A phenylalanine sits on a helix of the target, with a leucine one turn away and a pair of glutamates just beyond. This mix of greasy and acidic surface belongs to the methylated-DNA-[protein]-cysteine S-methyltransferase DNA binding domain-containing protein of Coniophora puteana.

Target sequence: MRTNVEEFNLAVFGIIQLIPAQRVITCGHIANLIGMPKAARRVKEAVNFISHTTPPVPCHRVISTSGVVSTHGACPQSRALEADGISVSTGCVGELRVQVDKYGWFPDAKTLQAVRYCRPECATEWGS

We start from a helical minibinder of 85 residues, which the prediction cannot place on the target with confidence.

Starting binder: PSPREQIRRMAHRAIRRNPTLRRQMSKLSPDQRRAAVRMAVRYAAKRIGAPADEREIDASDEARHLMYQLHRLIVPEVDALARSQ

Computed backbone of the complex, before any changes:
Amino acid sequence: MRTNVEEFNLAVFGIIQLIPAQRVITCGHIANLIGMPKAARRVKEAVNFISHTTPPVPCHRVISTSGVVSTHGACPQSRALEADGISVSTGCVGELRVQVDKYGWFPDAKTLQAVRYCRPECATEWGS
Amino acid sequence: PSPREQIRRMAHRAIRRNPTLRRQMSKLSPDQRRAAVRMAVRYAAKRIGAPADEREIDASDEARHLMYQLHRLIVPEVDALARSQ
């Protein structure tokens, strides 16, 4: 029971460590990378947990699939993004956004095969 | 020594060599420190297909968090062990 949650969180944690400076990735893409494409909400929950308990991890570089920046956490995500050199803009209804076209980092799963927090069987179970 | 024992030694070495992690681990009870190490060893062994201790572990959120940090620190050496097998 705890093993499945821990393996998931370890996979998310491992990917967060690989996000280059001045780049962002979405929860949806992380879910795809770990072989669980329907798990974007679960990725968001994992990132939130990690952000509250592992300060040196660049959780600020993970944004929602729509490009919207969260205002939750110990430090506003927008402040962390700006300090990283990632410009935050305001959308039509006042929401904070990142230009994913400019700052996005979206590696494919083959490129990240060395990140093995999700077993091959896990990828097969979820998407093959 | 077995792969699991080698990984355990890696974990303890990482704690000794990382002052921030060592300080955080020292705030855990002895049982919770052991739990964090056992989990890190378990998941590192599973990562390389080595036999892992699957006994139930009762760990706090803090111990699990420190387990994630510890696992990250030992992964390069664990992967190197797998290549040498």

Each mutant is built on the current lead, the best design so far, and compared with it. All structures and outcomes here are computed, and none comes from an assay.

## Mutant 1: Y43D

After Y43D, the binder likely binds more loosely. An aromatic ring on the binder's third helix gives way to a short, acidic side chain. Neither version has a reliable pose, so contacts cannot explain the drop. The starting design remains the current lead.

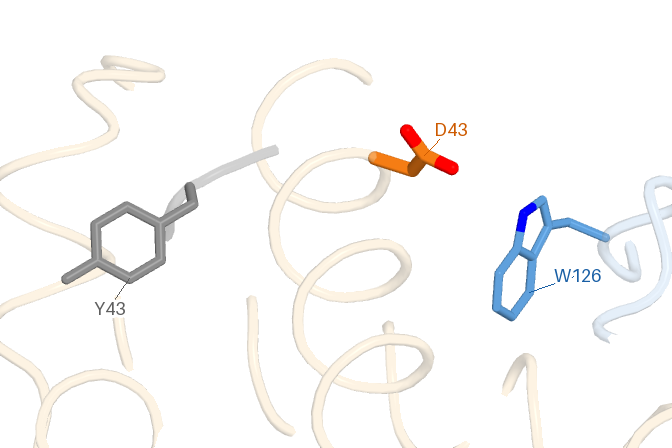
Y43D near target W126, with the old side chain in gray, the new one in orange and target residues in blue. Throughout, dashed lines are the polar contacts of just the one model drawn; a bond that most other predictions lack is treated as absent in the text.

## Mutant 2: D61Y+H65V+R72K

The predicted effect of D61Y+H65V+R72K on binding is a reduction. On the binder's fourth helix, an acid becomes aromatic, a histidine becomes a small hydrophobe, and one positive residue replaces another. The pose stays uncertain, we cannot single out a cause, and the set is dropped.

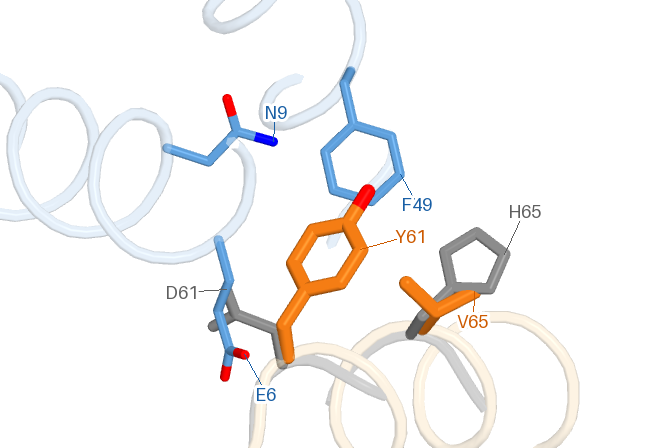
D61Y and H65V with target E6, N9 and F49.

## Mutant 3: Q69M

The sequence containing Q69M is predicted to bind much more tightly. A credible pose emerges, with the methionine on the fourth helix resting against target F13 and W126. Its flexible, nonpolar side chain suits aromatic faces, which may help settle this version of the binder. Q69M is carried forward.

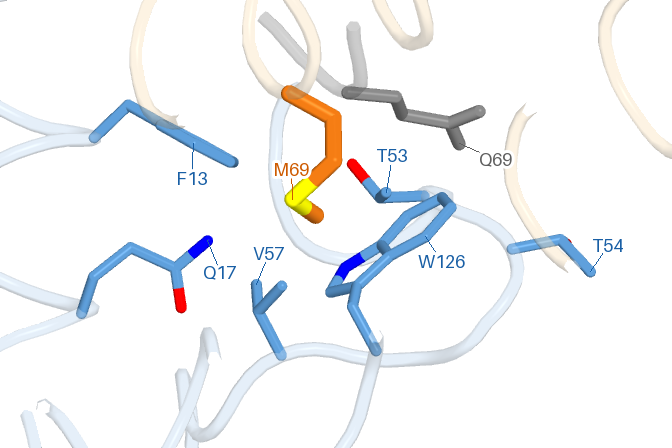
Q69M with target F13, Q17, T53, T54, V57 and W126.

## Mutant 4: R72F

R72F probably makes a better binder, according to the prediction. The arginine on the fourth helix lies against target F13 and Q17, whereas the phenylalanine meets target L10, F13, G14 and Y117. Glycine leaves room on a helix surface, and a ring plausibly fills this largely nonpolar spot better than a charged group. Although binder D79 loses its contact with target Y117, the current lead becomes Q69M+R72F.

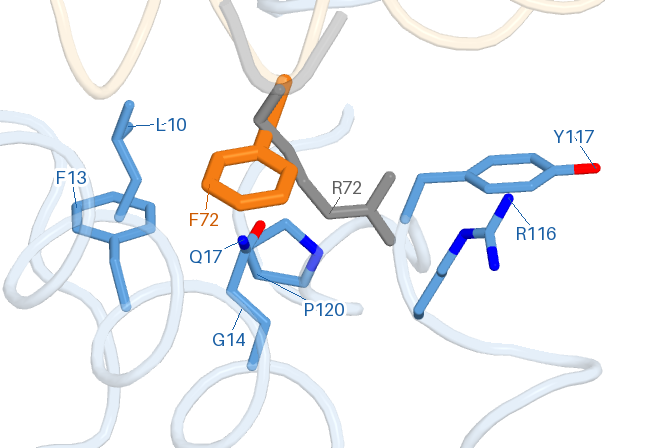
R72F with nearby target residues, including L10, F13, G14, Q17 and Y117.

## Mutant 5: R17D+Q24T+L73V

Our model suggests that R17D+Q24T+L73V severely hinders recognition of the target, and the pose becomes unreliable. Of these binder residues, only Q24 on the second helix has a steady partner, target T54. Threonine may fall short of it, or the charge reversal at 17 and smaller side chain at 73 may disturb the binder itself. None is kept.

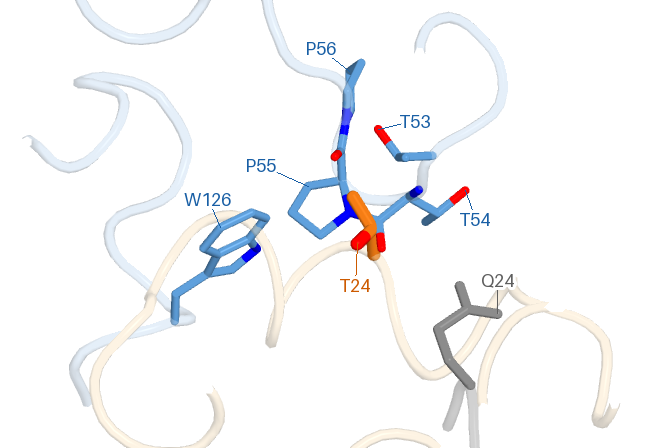
Q24T, overlaid on the earlier pose, with target T53, T54, P55, P56 and W126.

## Mutant 6: S26A

After S26A, the binder is expected to bind far more loosely. Removing this hydroxyl from the second helix leaves no dependable pose, yet the serine has no lasting contact with the target. The interface offers no explanation, and the serine stays.

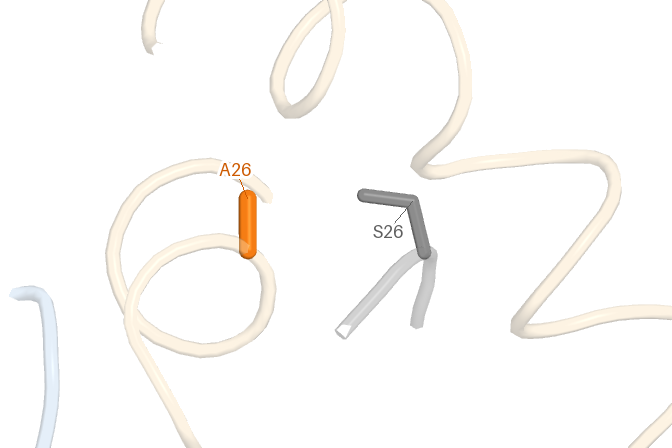
S26A, overlaid on the earlier pose, with no target residue close enough to draw.

## Mutant 7: N18L

Judged against the current lead, N18L brings a large reduction in predicted binding. The asparagine sits in a binder loop and does not engage the target. The leucine touches target E6 and E7, but with the binder in a different pose. A new contact need not be a gain, particularly between a hydrophobe and acids, and N18L is discarded.

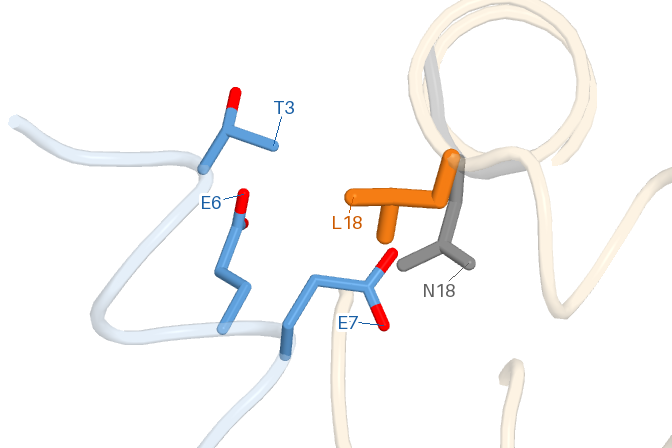
N18L with target T3, E6 and E7.

## Mutant 8: Y43H+M69L+D79N

The sequence containing Y43H+M69L+D79N is modelled as binding much more loosely, with no trustworthy pose. In the current lead, binder Y43 hydrogen-bonds to target N4 and covers target E6, E7 and L10. Binder M69 now lies on target T54 and P55, while D79 has no steady partner. Histidine's shorter reach or leucine's branching could spoil the fit, but their effects are not separated. The set is rejected.

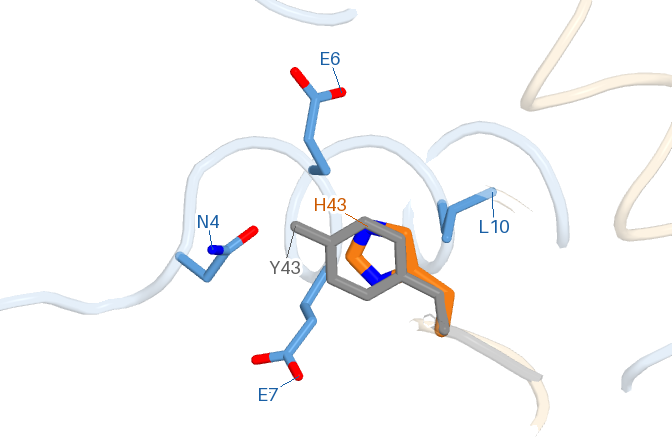
Y43H, overlaid on the earlier pose, with target N4, E6, E7 and L10.

## Mutant 9: A45L

The computed verdict on A45L is a far worse binder. This alanine on the third helix makes no consistent target contact, and the mutant cannot be placed reliably. Leucine might crowd the binder's own helices, though the contacts do not establish that. Alanine is retained.

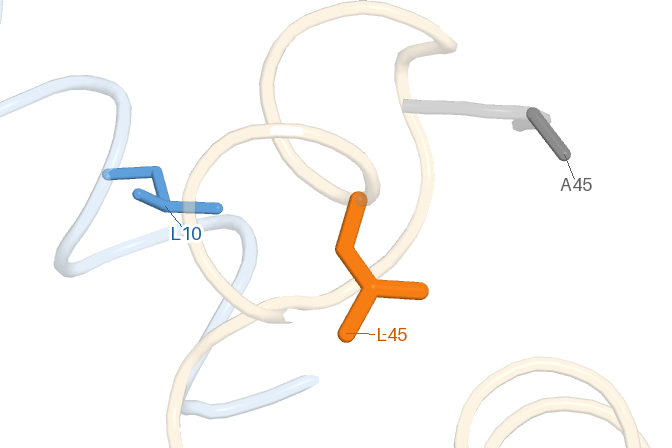
A45L, overlaid on the earlier pose, with target L10.

## Mutant 10: K46Q

Our model suggests that K46Q has little effect on recognition. The lysine on the third helix forms a salt bridge with target E7, which the neutral glutamine only grazes. The bridge apparently adds little, as is common for charge pairs exposed to water. The current lead is unchanged.

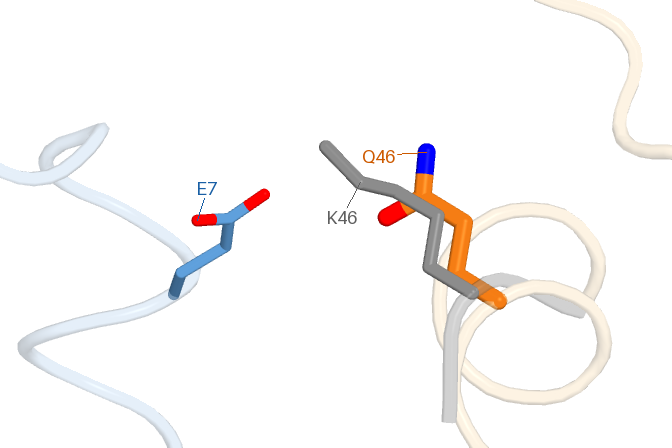
K46Q with target E7.

## Mutant 11: A35K+H65L+M69Q

After A35K+H65L+M69Q, the binder is predicted to bind tighter. On the fourth helix, L65 gives up the histidine's hydrogen bond to the backbone of target F49 but still nestles against target F49, H52 and T53. Binder position 69 returns to glutamine, exchanging methionine's contacts with target T54 and P55 for packing against F13 and P55, plus hydrogen bonds to T53 and the P55 backbone. Position 35, on the third helix, has no steady target contact before or after.

Leucine may suit the aromatic patch while glutamine satisfies the polar loop, but no mutation can take sole credit. The earlier advantage of methionine may have depended on its neighbours. The current lead is now A35K+H65L+R72F relative to the start.

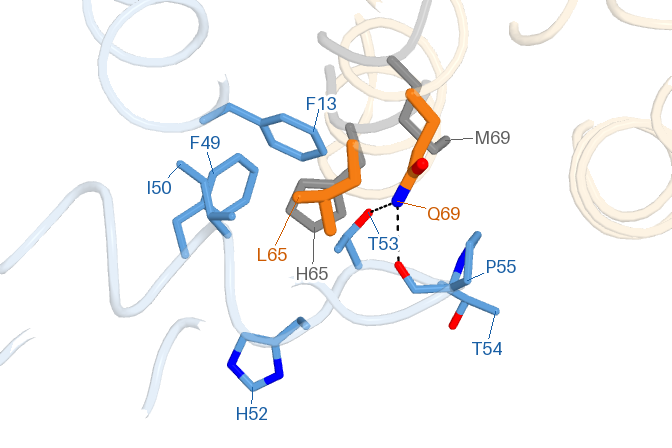
H65L and M69Q with target F13, F49, I50, H52, T53, T54 and P55.

## Mutant 12: Y68D

The modelled effect of Y68D is a reduction in binding. From the fourth helix, the tyrosine hydrogen-bonds to target E6 and N9 and packs against both, along with L10, F13 and F49. Aspartate instead touches target F13 and P55 in an altered pose. Losing the ring and bringing negative charge toward target E6 could both hurt, and the tyrosine stays.

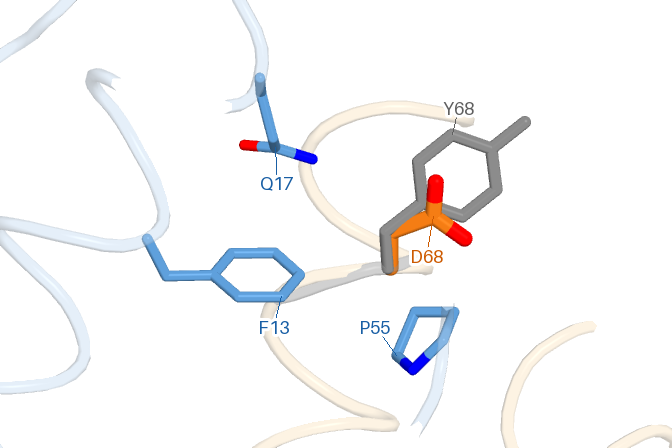
Y68D with target F13, Q17 and P55.

## Mutant 13: E54T

The sequence containing E54T is expected to bind about as tightly as the current lead. Neither residue in this binder loop engages the target. A close approach between the positive charges of binder R47 and target R116 disappears without evident benefit, and E54T is not adopted.

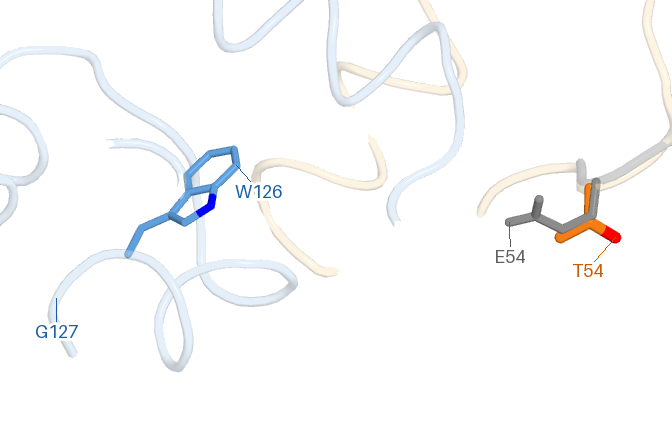
E54T with target W126 and G127.

## Mutant 14: E54F+Y68K+F72Y

E54F+Y68K+F72Y is predicted to make a much worse binder. The pose changes, with K68 touching target F13 and P55 and lacking the tyrosine's hydrogen bonds. Binder F72 covers target L10, F13, G14 and Q17 in the current lead, whereas Y72 meets target N9, F13, F49 and I50. Binder position 54 stays out of contact, so the changes on the fourth helix are the likelier causes. All are dropped.

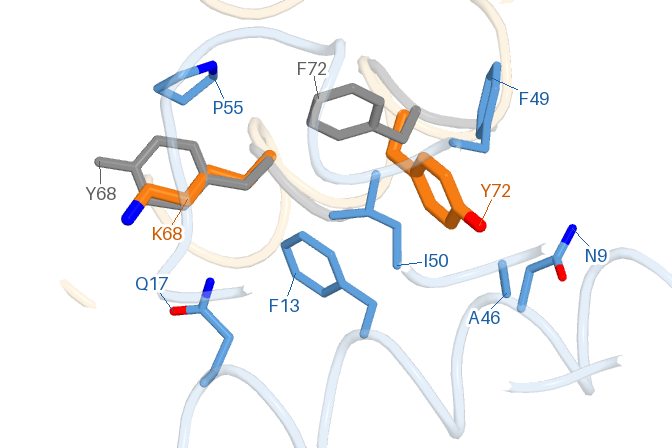
F72Y and Y68K with target residues including N9, F13, F49, I50 and P55.

## Mutant 15: R47K+F72M+V75I

Our model suggests that R47K+F72M+V75I strongly hinders recognition. In a rearranged complex, M72 leaves target G14 and Q17 for N9, F49 and I50, while retaining L10 and F13. Binder position 75 moves from brushing target R116 to lying on target T53, and K47 has no stable contact. Loss of the ring at 72 may outweigh any relief of repulsion at 47, though it is not tested alone. The current lead stands.

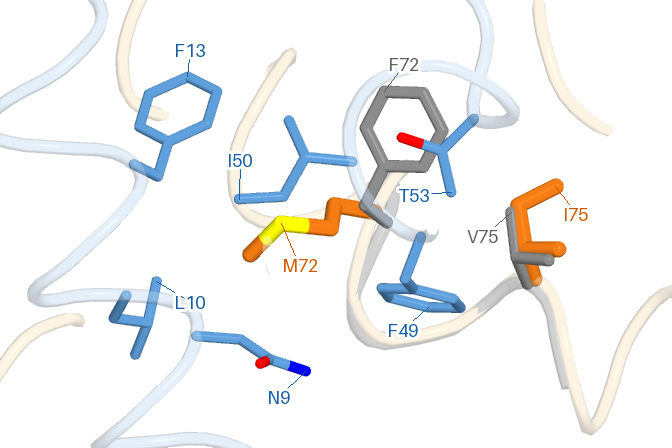
F72M and V75I with target N9, L10, F13, F49, I50 and T53.

## Mutant 16: H71R

After H71R, the modelled binder binds far more loosely. The histidine on the fourth helix leans on target L10, while arginine hydrogen-bonds to the backbone of target T53 in a different pose. A long, charged side chain seems a poor match for the leucine surface, and the histidine is kept.

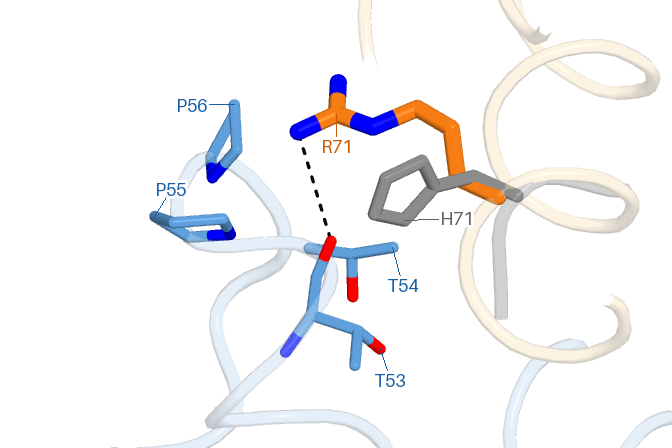
H71R with target T53, T54, P55 and P56.

## Mutant 17: Y43K+L65A+Q69S

The computed effect of Y43K+L65A+Q69S is a large loss of binding, and no convincing pose remains. Lysine removes the ring over target L10, alanine trims the side chain against target F49 and H52, and serine is probably too short for glutamine's bonds to target T53 and P55. Any of these could contribute, and none is carried forward.

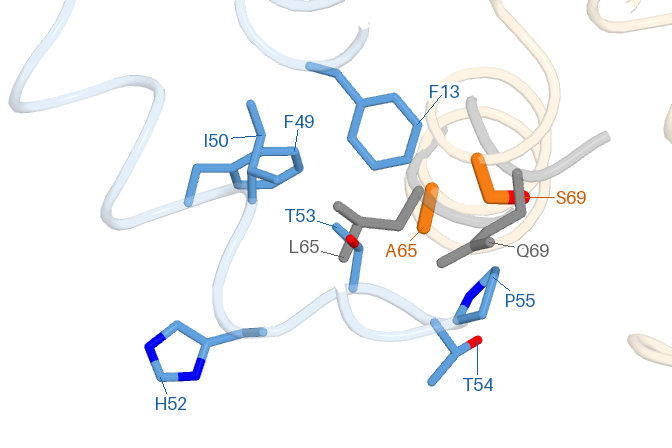
Q69S and L65A with target residues including F13, F49, H52, T53 and P55.

## Mutant 18: R47Q

The sequence containing R47Q is predicted to bind with roughly unchanged tightness. Glutamine on the third helix removes a positive charge near target R116 and only skims that residue. As with E54T, easing this repulsion seems to matter little, so the arginine remains.

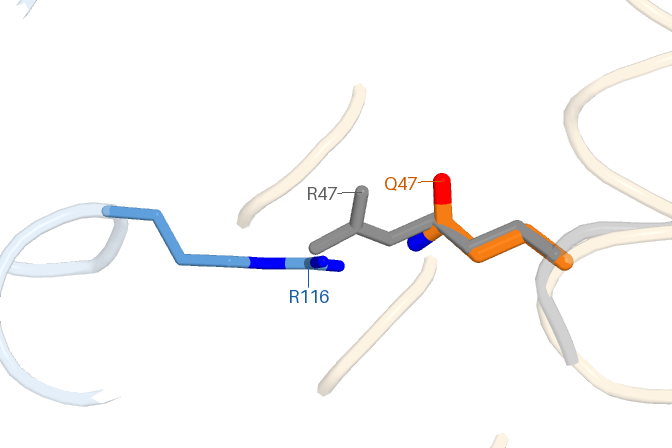
R47Q with target R116.

## What this target wants

The best design is mutant 11, which carries A35K+H65L+R72F relative to the start. It has a confidently modelled interface and is predicted to bind far better than the starting binder.

Final binder: PSPREQIRRMAHRAIRRNPTLRRQMSKLSPDQRRKAVRMAVRYAAKRIGAPADEREIDASDEARLLMYQLHFLIVPEVDALARSQ

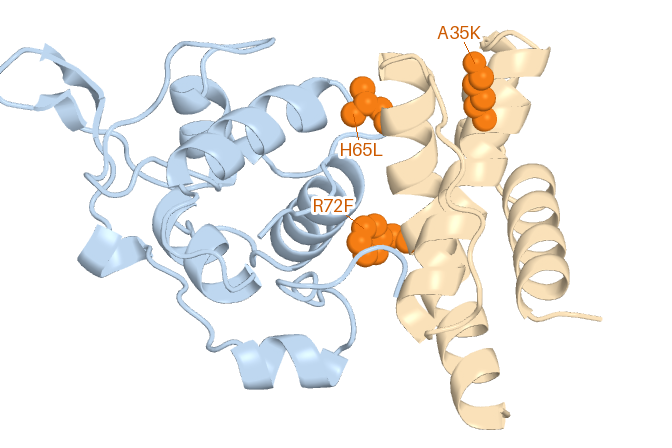
The final complex, with the target in pale blue, the binder in pale orange and side chains that differ from the start as orange spheres.

The predictions favor a binder helix that lays rings and nonpolar side chains across target L10, F13 and F49. Single mutations support phenylalanine over arginine at binder position 72, tyrosine over aspartate at 68, and histidine over arginine at 71. With less direct support, they favor leucine at binder position 65 against target F49 and H52, and tyrosine at 43 reaching target N4. Binder position 69 appears to depend on context, with methionine helping the starting sequence and glutamine bonding to the target loop in the final one.

The charges at binder positions 46 and 47 can each be removed with little predicted effect. The changes to avoid are those that put charge in place of the central rings or shrink several interface side chains together. Positions without steady target contacts also call for care, since N18L, S26A and A45L each sharply weaken predicted binding.